Nanobody variants against a Thermofilum MoaD/ThiS family protein

The target, a MoaD/ThiS family protein from Thermofilum (possibly one domain of it): MSVKVVYYGYLSDLAGTRENVVSVRDGASVRVRELIAERVIKLGESSLIILVNDTPSTLEALVKAGDTVKVLPHVGGG

The starting nanobody, numbered sequentially along the chain: QVQLVESGGGLVQAGGSLRLSCAASGYTDSVDLYGWFRQAPGKEREGVAAMLTSSGRALYADSVKGRFTISRDKGKNTVYLQMDSLKPEDTATYYCAAMDLDSDDRDWSQWGQGTQVTVSS

In silico complex, binder last:
């Protein structure tokens, strides 16, 4: 069973893929941050928009098999 | 496809306000995010604000937070950028953009032609 992670804009280049499918044990929950490429995590959450099943979320949210995580660049850091 | 047309730009003194409009037409139901971007001469285009159409959640660049407000009139398919406390460094061409999260583009794929904002000191 798996969670799909989709990278938008320049994040796909940084992650090295447009999307990734991560195996998760049936019935298990994992934090979004555990599924995201390390290079993307290093940007910091303030640089990211996280959507879980198209709903605004955070790196600390719990997700399970069947969920889709979309990672978008935040509009301008400042 | 979605067509976007910006308006409302102009010349304004520092400390003043402007409201930009972005009229959207065509397949507007496909749009998941609207955004405002700007580009000053000699600089890269930068994001200013964005709004998720599903929730209305607004996001802002640090440089404009507290001064700019993105909003949407769903009935008129129009997105606004209210710009208050304008500074000379806000001078740029402002662009409206749209994103469909389910599109293969996975990026801002529809853009307006831009509207000029000039802030004099």
């Amino acid at each position: 069973m798996s969670v799909k992670v989709v990278y938008y804009g320049y994040l796909s280049d940084l992650a090295g893929t447009r999307e990734n499918v991560v195996s998760v044990r049936d019935g298990a929950s994992v934090r979004v941050r555990e599924l995201i490429a390390e290079r993307v995590i290093k940007l910091g959450e303030s640089s990211l928009i996280i959507l879980v099943n198209d709903t605004p979320s955070t790196l600390e949210a719990l997700v399970k098999a069947g969920d889709t995580v979309k990672v978008l660049p935040h509009v301008g850091g400042g | 496809q979605v067509q976007l047309v910006e308006s409302g730009g102009g010349l304004v003194q520092a400390g003043g306000s402007l409201r930009l409009s972005c009229a959207a037409s065509g397949y507007t139901d496909s749009v998941d995010l609207y955004g405002w971007f700007r580009q000053a001469p000699g600089k890269e285009r930068e994001g200013v604000a964005a709004m998720l159409t599903s929730s209305g959640r607004a996001l802002y660049a640090d440089s404009v937070k507290g001064r700019f407000t993105i909003s949407r009139d769903k009935g008129k398919n129009t997105v606004y950028l209210q710009m208050d406390s304008l500074k000379p460094e806000d001078t740029a061409t402002y662009y409206c953009a749209a994103m469909d999260l389910d599109s293969d583009d996975r990026d801002w794929s529809q853009w307006g032609q831009g509207t000029q904002v000039t802030v004099s000191s």

Every structure and outcome here came from a computed prediction, and none was measured at the bench.

The first variant paired two swaps, Leu52 to Met in CDR2 and Arg106 to Tyr in CDR3, and came out far behind the starting design in the prediction. It could not be placed reliably on the target. Leu52 had rested against the target's Leu51. Arg106 had lain across the target's Val6 and Tyr8, formed a salt bridge with Glu19, and hydrogen-bonded to the backbones of Gly9 and Arg18. With both changed together, the loss could not be pinned on either.

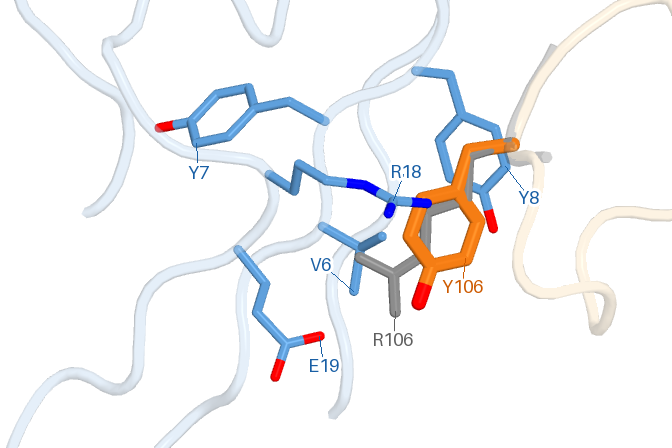
Arg106 to Tyr laid onto the earlier pose near the target's Val6, Tyr8, Arg18 and Glu19, with the old side chain gray, the new one orange and target residues blue. Only one of the repeated predictions is pictured each time, with dashes for its possible hydrogen bonds; the discussion ignores those that don't recur across predictions.

Next came Arg106 to Tyr alone. The modelled interaction again got far weaker, with no dependable binding mode, so this swap was enough to do the damage. Tyrosine offers a broad surface but no positive charge for the target's Glu19, and its rigid ring probably could not follow arginine's path over Val6 and Tyr8.

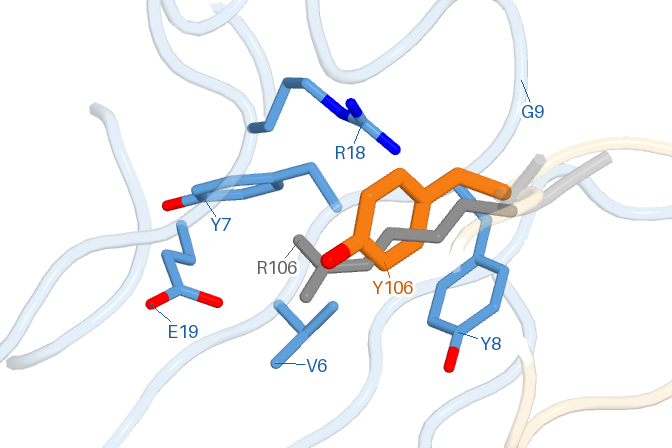
Arg106 to Tyr laid onto the earlier pose, beside the target's Val6, Tyr8, Gly9, Arg18 and Glu19.

Arg106 to Gly came out behind in the prediction, though less severely than tyrosine. Its position on the target was also uncertain. Glycine adds no bulk that could clash, which suggested that the arginine side chain was itself contributing, despite sitting near the like charge of the target's Arg18.

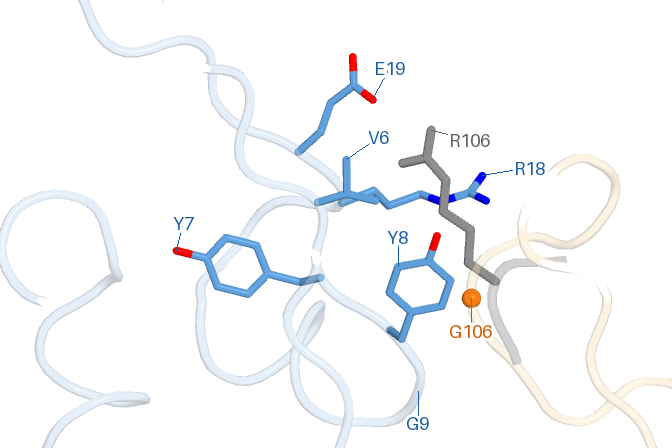
Arg106 to Gly on the earlier pose, with the target's Val6, Tyr8, Gly9, Arg18 and Glu19.

With Leu33 to Val in CDR1 and Asp104 to Tyr in CDR3, the modelled interaction became much weaker and no clear docking emerged. Leu33 had touched the target's Leu72, and Asp104 had made a backbone hydrogen bond to the target's Arg18. Valine might have fallen short of Leu72, or a bulky neutral ring might have suited the neighborhood of Arg18 poorly, but the pair did not separate these possibilities.

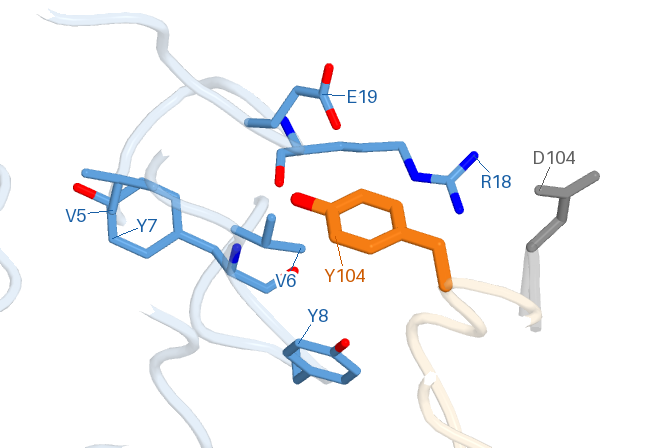
Asp104 to Tyr set on the earlier pose, near the target's Val6, Tyr8, Arg18 and Glu19.

Arg57 to Lys in CDR2, together with Asp104 to Glu, came out ahead in the prediction, and this variant became the current lead. Both swaps preserved charge. Lys57 lay against the target's Pro56 as the arginine had, and Glu104 kept the backbone hydrogen bond to the target's Arg18. Those unchanged contacts did not explain the gain or show which swap supplied it.

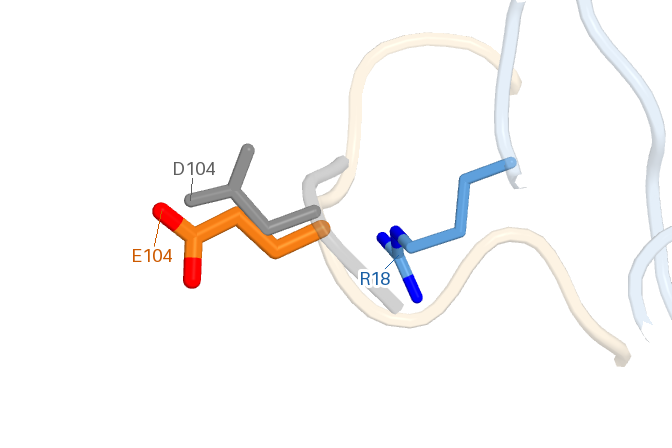
Asp104 to Glu beside the target's Arg18.

On that background, Arg106 to His made the modelled interaction far weaker and left the nanobody without a convincing placement. Histidine is much shorter than arginine and mostly uncharged at neutral pH, so it was unlikely to span the distance from the target's Val6 and Tyr8 to Glu19 or to replace the salt bridge.

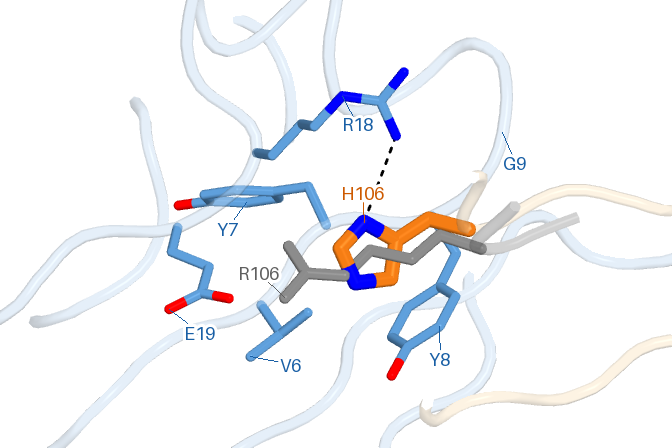
Arg106 to His among the target's Val6, Tyr8, Gly9, Arg18 and Glu19.

A variant combining Leu52 to Val with Glu104 to Asp fell far behind the current lead in the prediction, and its docking was unresolved. In the lead, Leu52 touched both Leu51 and Pro56 of the target, which a shorter, beta-branched valine might struggle to do. Aspartate at 104 had been compatible with a defined complex in the starting design, making valine the likelier culprit, though it was not tested alone.

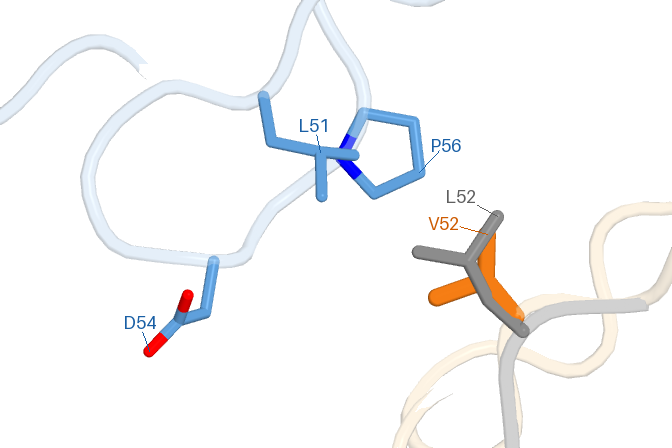
Leu52 to Val near the target's Leu51, Asp54 and Pro56.

Ser54 to Asn, in CDR2, strengthened the modelled interaction and was carried forward into the current lead. The serine had only grazed a target loop at Asp54, which happens to share its number. Asparagine reaches farther, and it made a hydrogen bond to that residue's backbone. Turning a marginal contact into a defined polar one was the likely source of the gain.

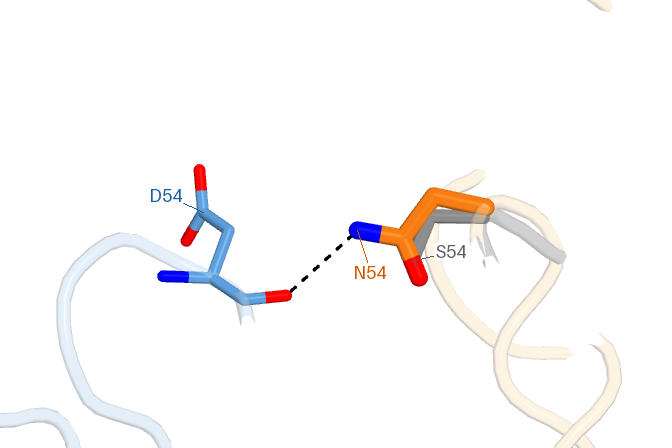
The binder's Ser54 to Asn beside the target's Asp54.

Lys57 to Arg, a return to the original residue, came out behind in the prediction. Either side chain rested on the target's Pro56, but the surroundings shifted. The binder's Leu59 picked up the target's His74, while Leu52 lost the target's Pro56 and Leu101 lost the target's Lys70. The larger guanidinium group may have crowded Leu52 away from the proline. This single swap supported lysine at 57, at least with Asn54 present.

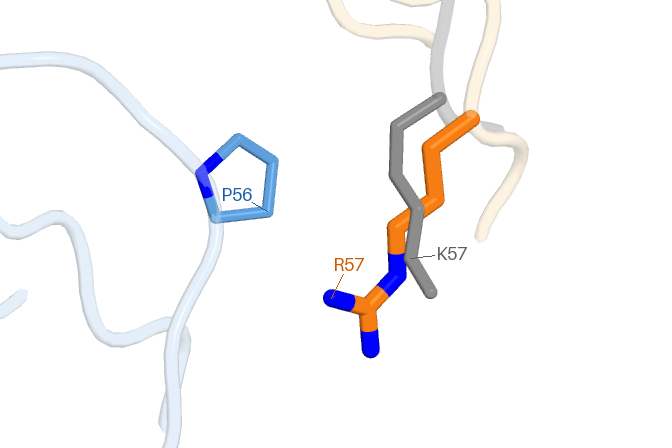
Lys57 to Arg against the target's Pro56.

When the binder's Asn54 to Asp was tried, the modelled interaction got weaker. The hydrogen bond to the backbone of the target's Asp54 disappeared, with no lasting contact in its place, and the binder's Met99 also came away from the target's Leu72. Aspartate has nearly the shape of asparagine, but it lacks the amide donor and brings a negative charge toward an acidic residue. Either difference could account for the loss.

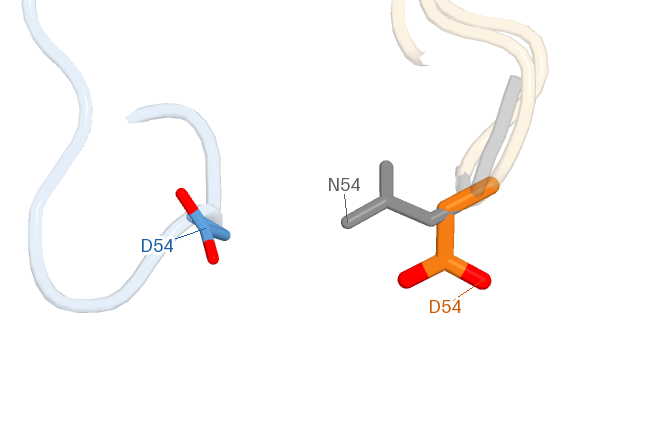
The binder's Asn54 to Asp next to the target's Asp54.

Met99 to Phe, in CDR3, left the variant far behind in the prediction, with no trustworthy arrangement of the two proteins. Methionine had fitted against Tyr8 and Leu72 on the target's strands. Phenylalanine is also hydrophobic, so the trouble was probably shape, with a broad, stiff ring replacing a slim, flexible chain.

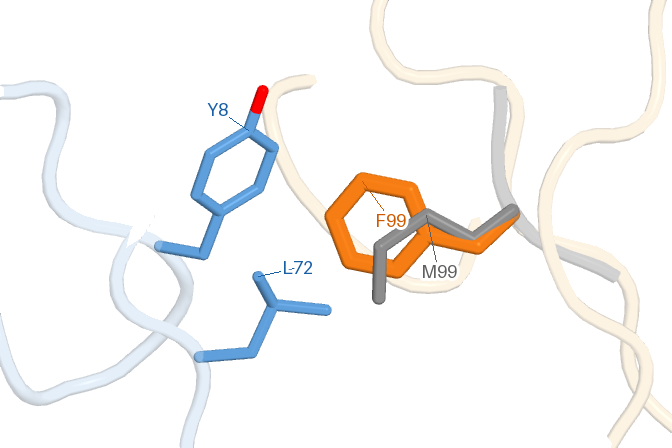
Met99 to Phe laid onto the earlier pose, by the target's Tyr8 and Leu72.

Met99 to Val and Leu101 to Thr together weakened the modelled interaction greatly, and the complex was again ill defined. Leu101, also in CDR3, had nestled among the target's Tyr8, Leu51, Lys70 and Leu72 while making a backbone hydrogen bond to Tyr8. Two shorter, beta-branched residues, one of them polar, probably left this patch underfilled, although their separate effects were unknown.

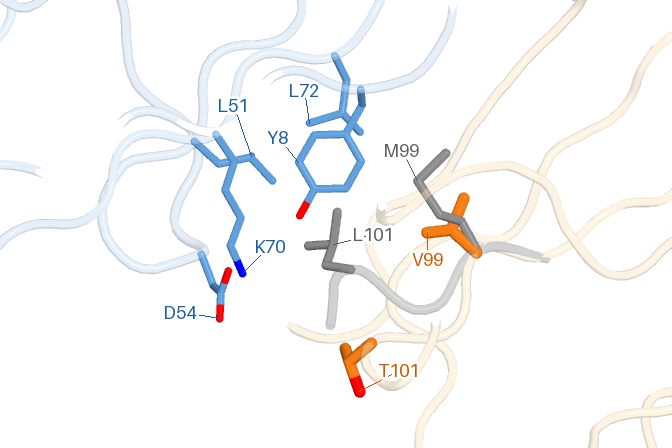
Leu101 to Thr and Met99 to Val on the earlier pose, with the target's Tyr8, Leu51, Lys70 and Leu72.

Leu101 to Trp came out far behind as well, and the prediction settled on no firm placement. An indole was probably too large for the space leucine occupied among the target's Tyr8, Leu51, Lys70 and Leu72, and forcing it in could have displaced the backbone bond to Tyr8. Taken with the preceding variant, this pointed to a site that is particular about size.

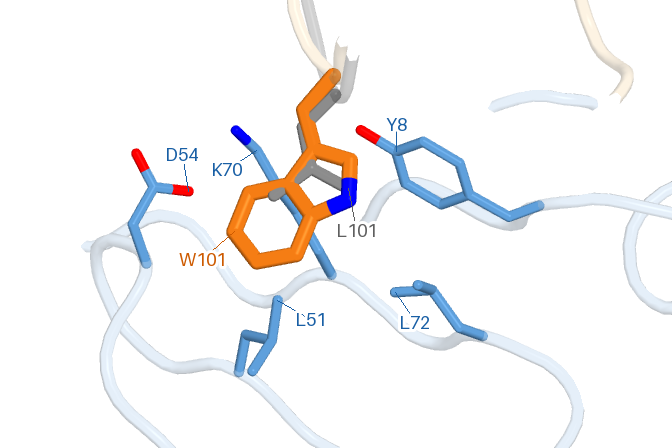
Leu101 to Trp placed on the earlier pose, among the target's Tyr8, Leu51, Lys70 and Leu72.

For Asp105 to Leu, in CDR3, the modelled interaction was weaker than the current lead's. Both residues merely brushed the target's Arg18, so the contacts gave little explanation. Removing a negative charge near that arginine may have mattered, as might putting a greasy side chain where it found almost nothing to cover.

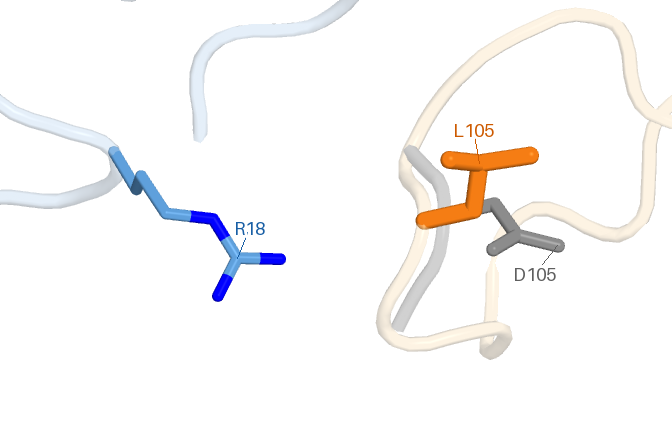
Asp105 to Leu near the target's Arg18.

Leu52 to Met, this time on its own, came out behind in the prediction. Methionine kept the contacts with the target's Leu51 and Pro56, and the binder's Leu59 gained the target's His74, but Met99 lost the target's Leu72. The unbranched chain seemed to fill the same spot while seating the nanobody a little differently, at some cost to CDR3.

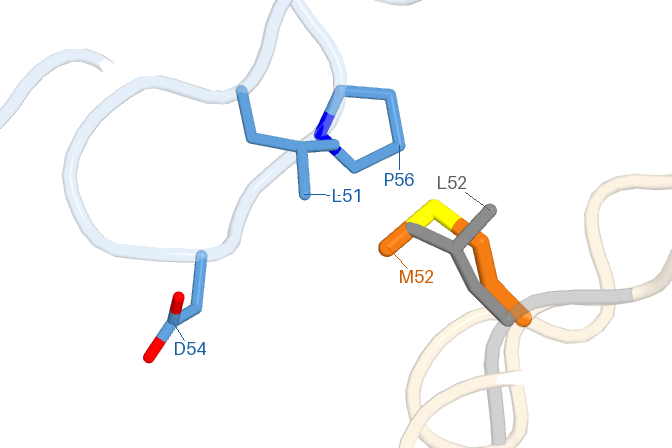
Leu52 to Met with the target's Leu51, Asp54 and Pro56.

Glu104 to Gln and Asp107 to Asn, made together in CDR3, weakened the modelled interaction. Gln104 retained the backbone hydrogen bond to the target's Arg18. Asp107 had sat against the target's Gly9, whereas asparagine only skimmed Gly9 and Tyr8. The looser contact, or the loss of two negative charges from a loop facing Arg18, could have been responsible, and neither swap was isolated.

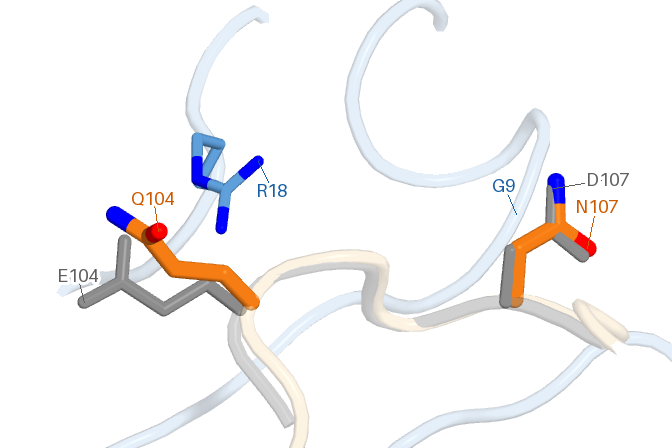
Asp107 to Asn and Glu104 to Gln, with the target's Gly9 and Arg18.

Leu52 to Gln put the variant far behind in the prediction, with its docking in doubt. Glutamine is about as long as methionine, which had at least held the contacts with the target's Leu51 and Pro56. Those nonpolar side chains offer an amide no hydrogen-bonding partner, so polarity was the likely reason for the steeper drop.

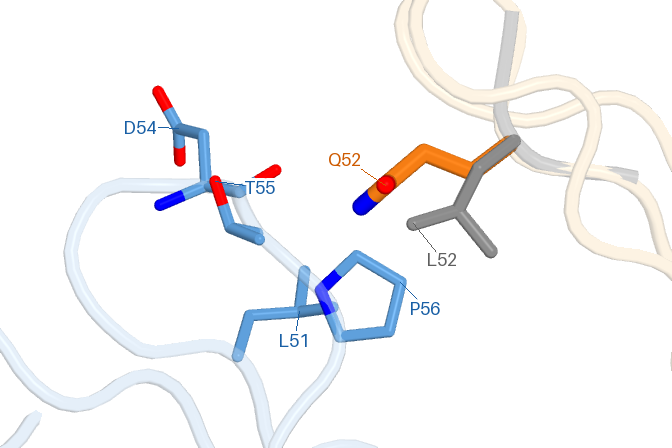
Leu52 to Gln overlaid on the earlier pose, near the target's Leu51, Asp54, Thr55 and Pro56.

With Arg106 to Lys, the modelled interaction got far weaker and no reliable complex was found. Lysine keeps the positive charge and much of the length, so charge alone was evidently insufficient. Arginine's flat guanidinium has several hydrogen-bond donors, which probably let it engage the target's Glu19 and the backbone of Arg18 at once. None of the replacements tried had that geometry.

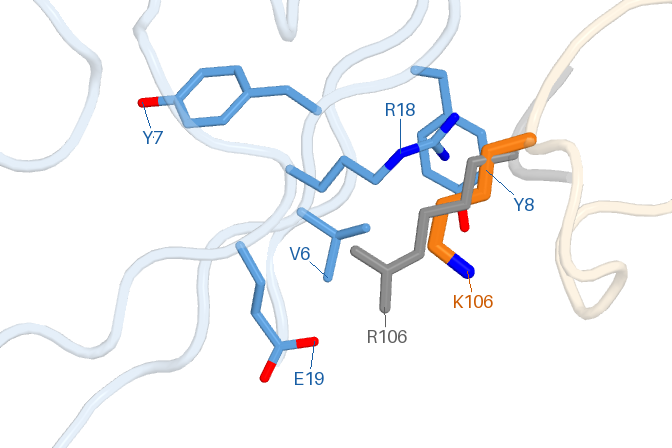
Arg106 to Lys beside the target's Val6, Tyr8, Arg18 and Glu19.

Leu59 to Phe, in CDR2, came out ahead in the prediction and became the current lead. Leucine had touched the target's Ile49, and the ring kept that contact while extending to His74, although the binder's Leu101 lost touch with the target's Leu51. Two losing variants had also reached His74 with leucine, so that contact alone was no guarantee. The broader aromatic surface probably covered Ile49 and His74 more fully.

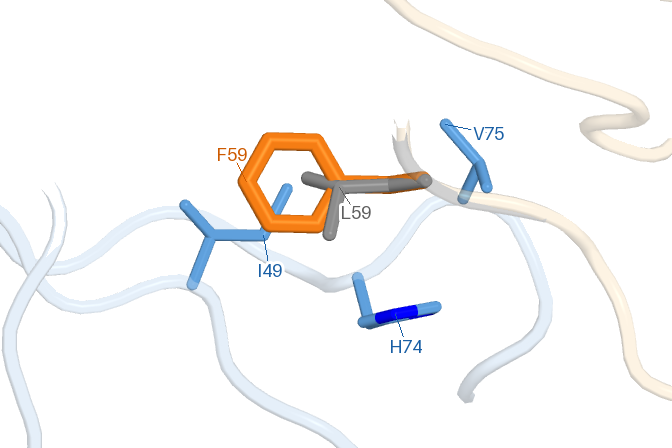
Leu59 to Phe with the target's Ile49, His74 and Val75.

That variant was the best overall and finished far ahead of the starting design in the prediction, with a confidently modelled interface. It carried Ser54 to Asn, Arg57 to Lys, Leu59 to Phe and Asp104 to Glu.

The final sequence: QVQLVESGGGLVQAGGSLRLSCAASGYTDSVDLYGWFRQAPGKEREGVAAMLTNSGKAFYADSVKGRFTISRDKGKNTVYLQMDSLKPEDTATYYCAAMDLDSEDRDWSQWGQGTQVTVSS

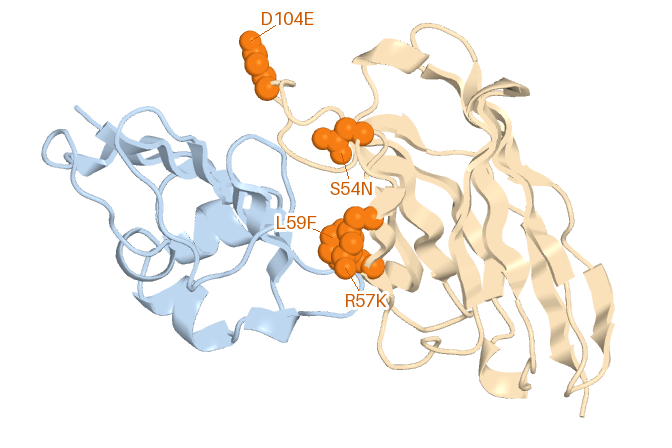
The whole final complex, with the target pale blue, the binder pale orange and the side chains that differ from the start as orange spheres.

Against this target, the predictions favored a CDR3 anchored by arginine at 106, lying over the target's Val6 and Tyr8 and bonding to Gly9, Arg18 and Glu19. They favored leucine at 101 against the target's Tyr8 and Leu72, and methionine at 99, although Met99 was no longer a clear contact in the final model. Acidic residues were preferred around 104, 105 and 107, near the target's Arg18 and Gly9, but only 105 was tested singly.

In CDR2, the predictions favored leucine at 52 for the target's Leu51 and Pro56, a neutral amide at 54 for the backbone of the target's Asp54, lysine over arginine at 57 beside Pro56, and phenylalanine at 59 across Ile49 and His74. The final model also had Leu33 on the target's Leu72, a salt bridge from Asp102 to the target's Lys70, and a backbone hydrogen bond between framework Gly47 and the target's Val75, none of them probed by a swap of its own.

The changes to avoid, by these predictions, were replacing Arg106, even with lysine, putting large rings at 99 or 101 or shortening both, making 52 polar, and placing an acid opposite the target's Asp54. The modelled gains came from modest swaps around the edge of the interface that left its central side chains in place.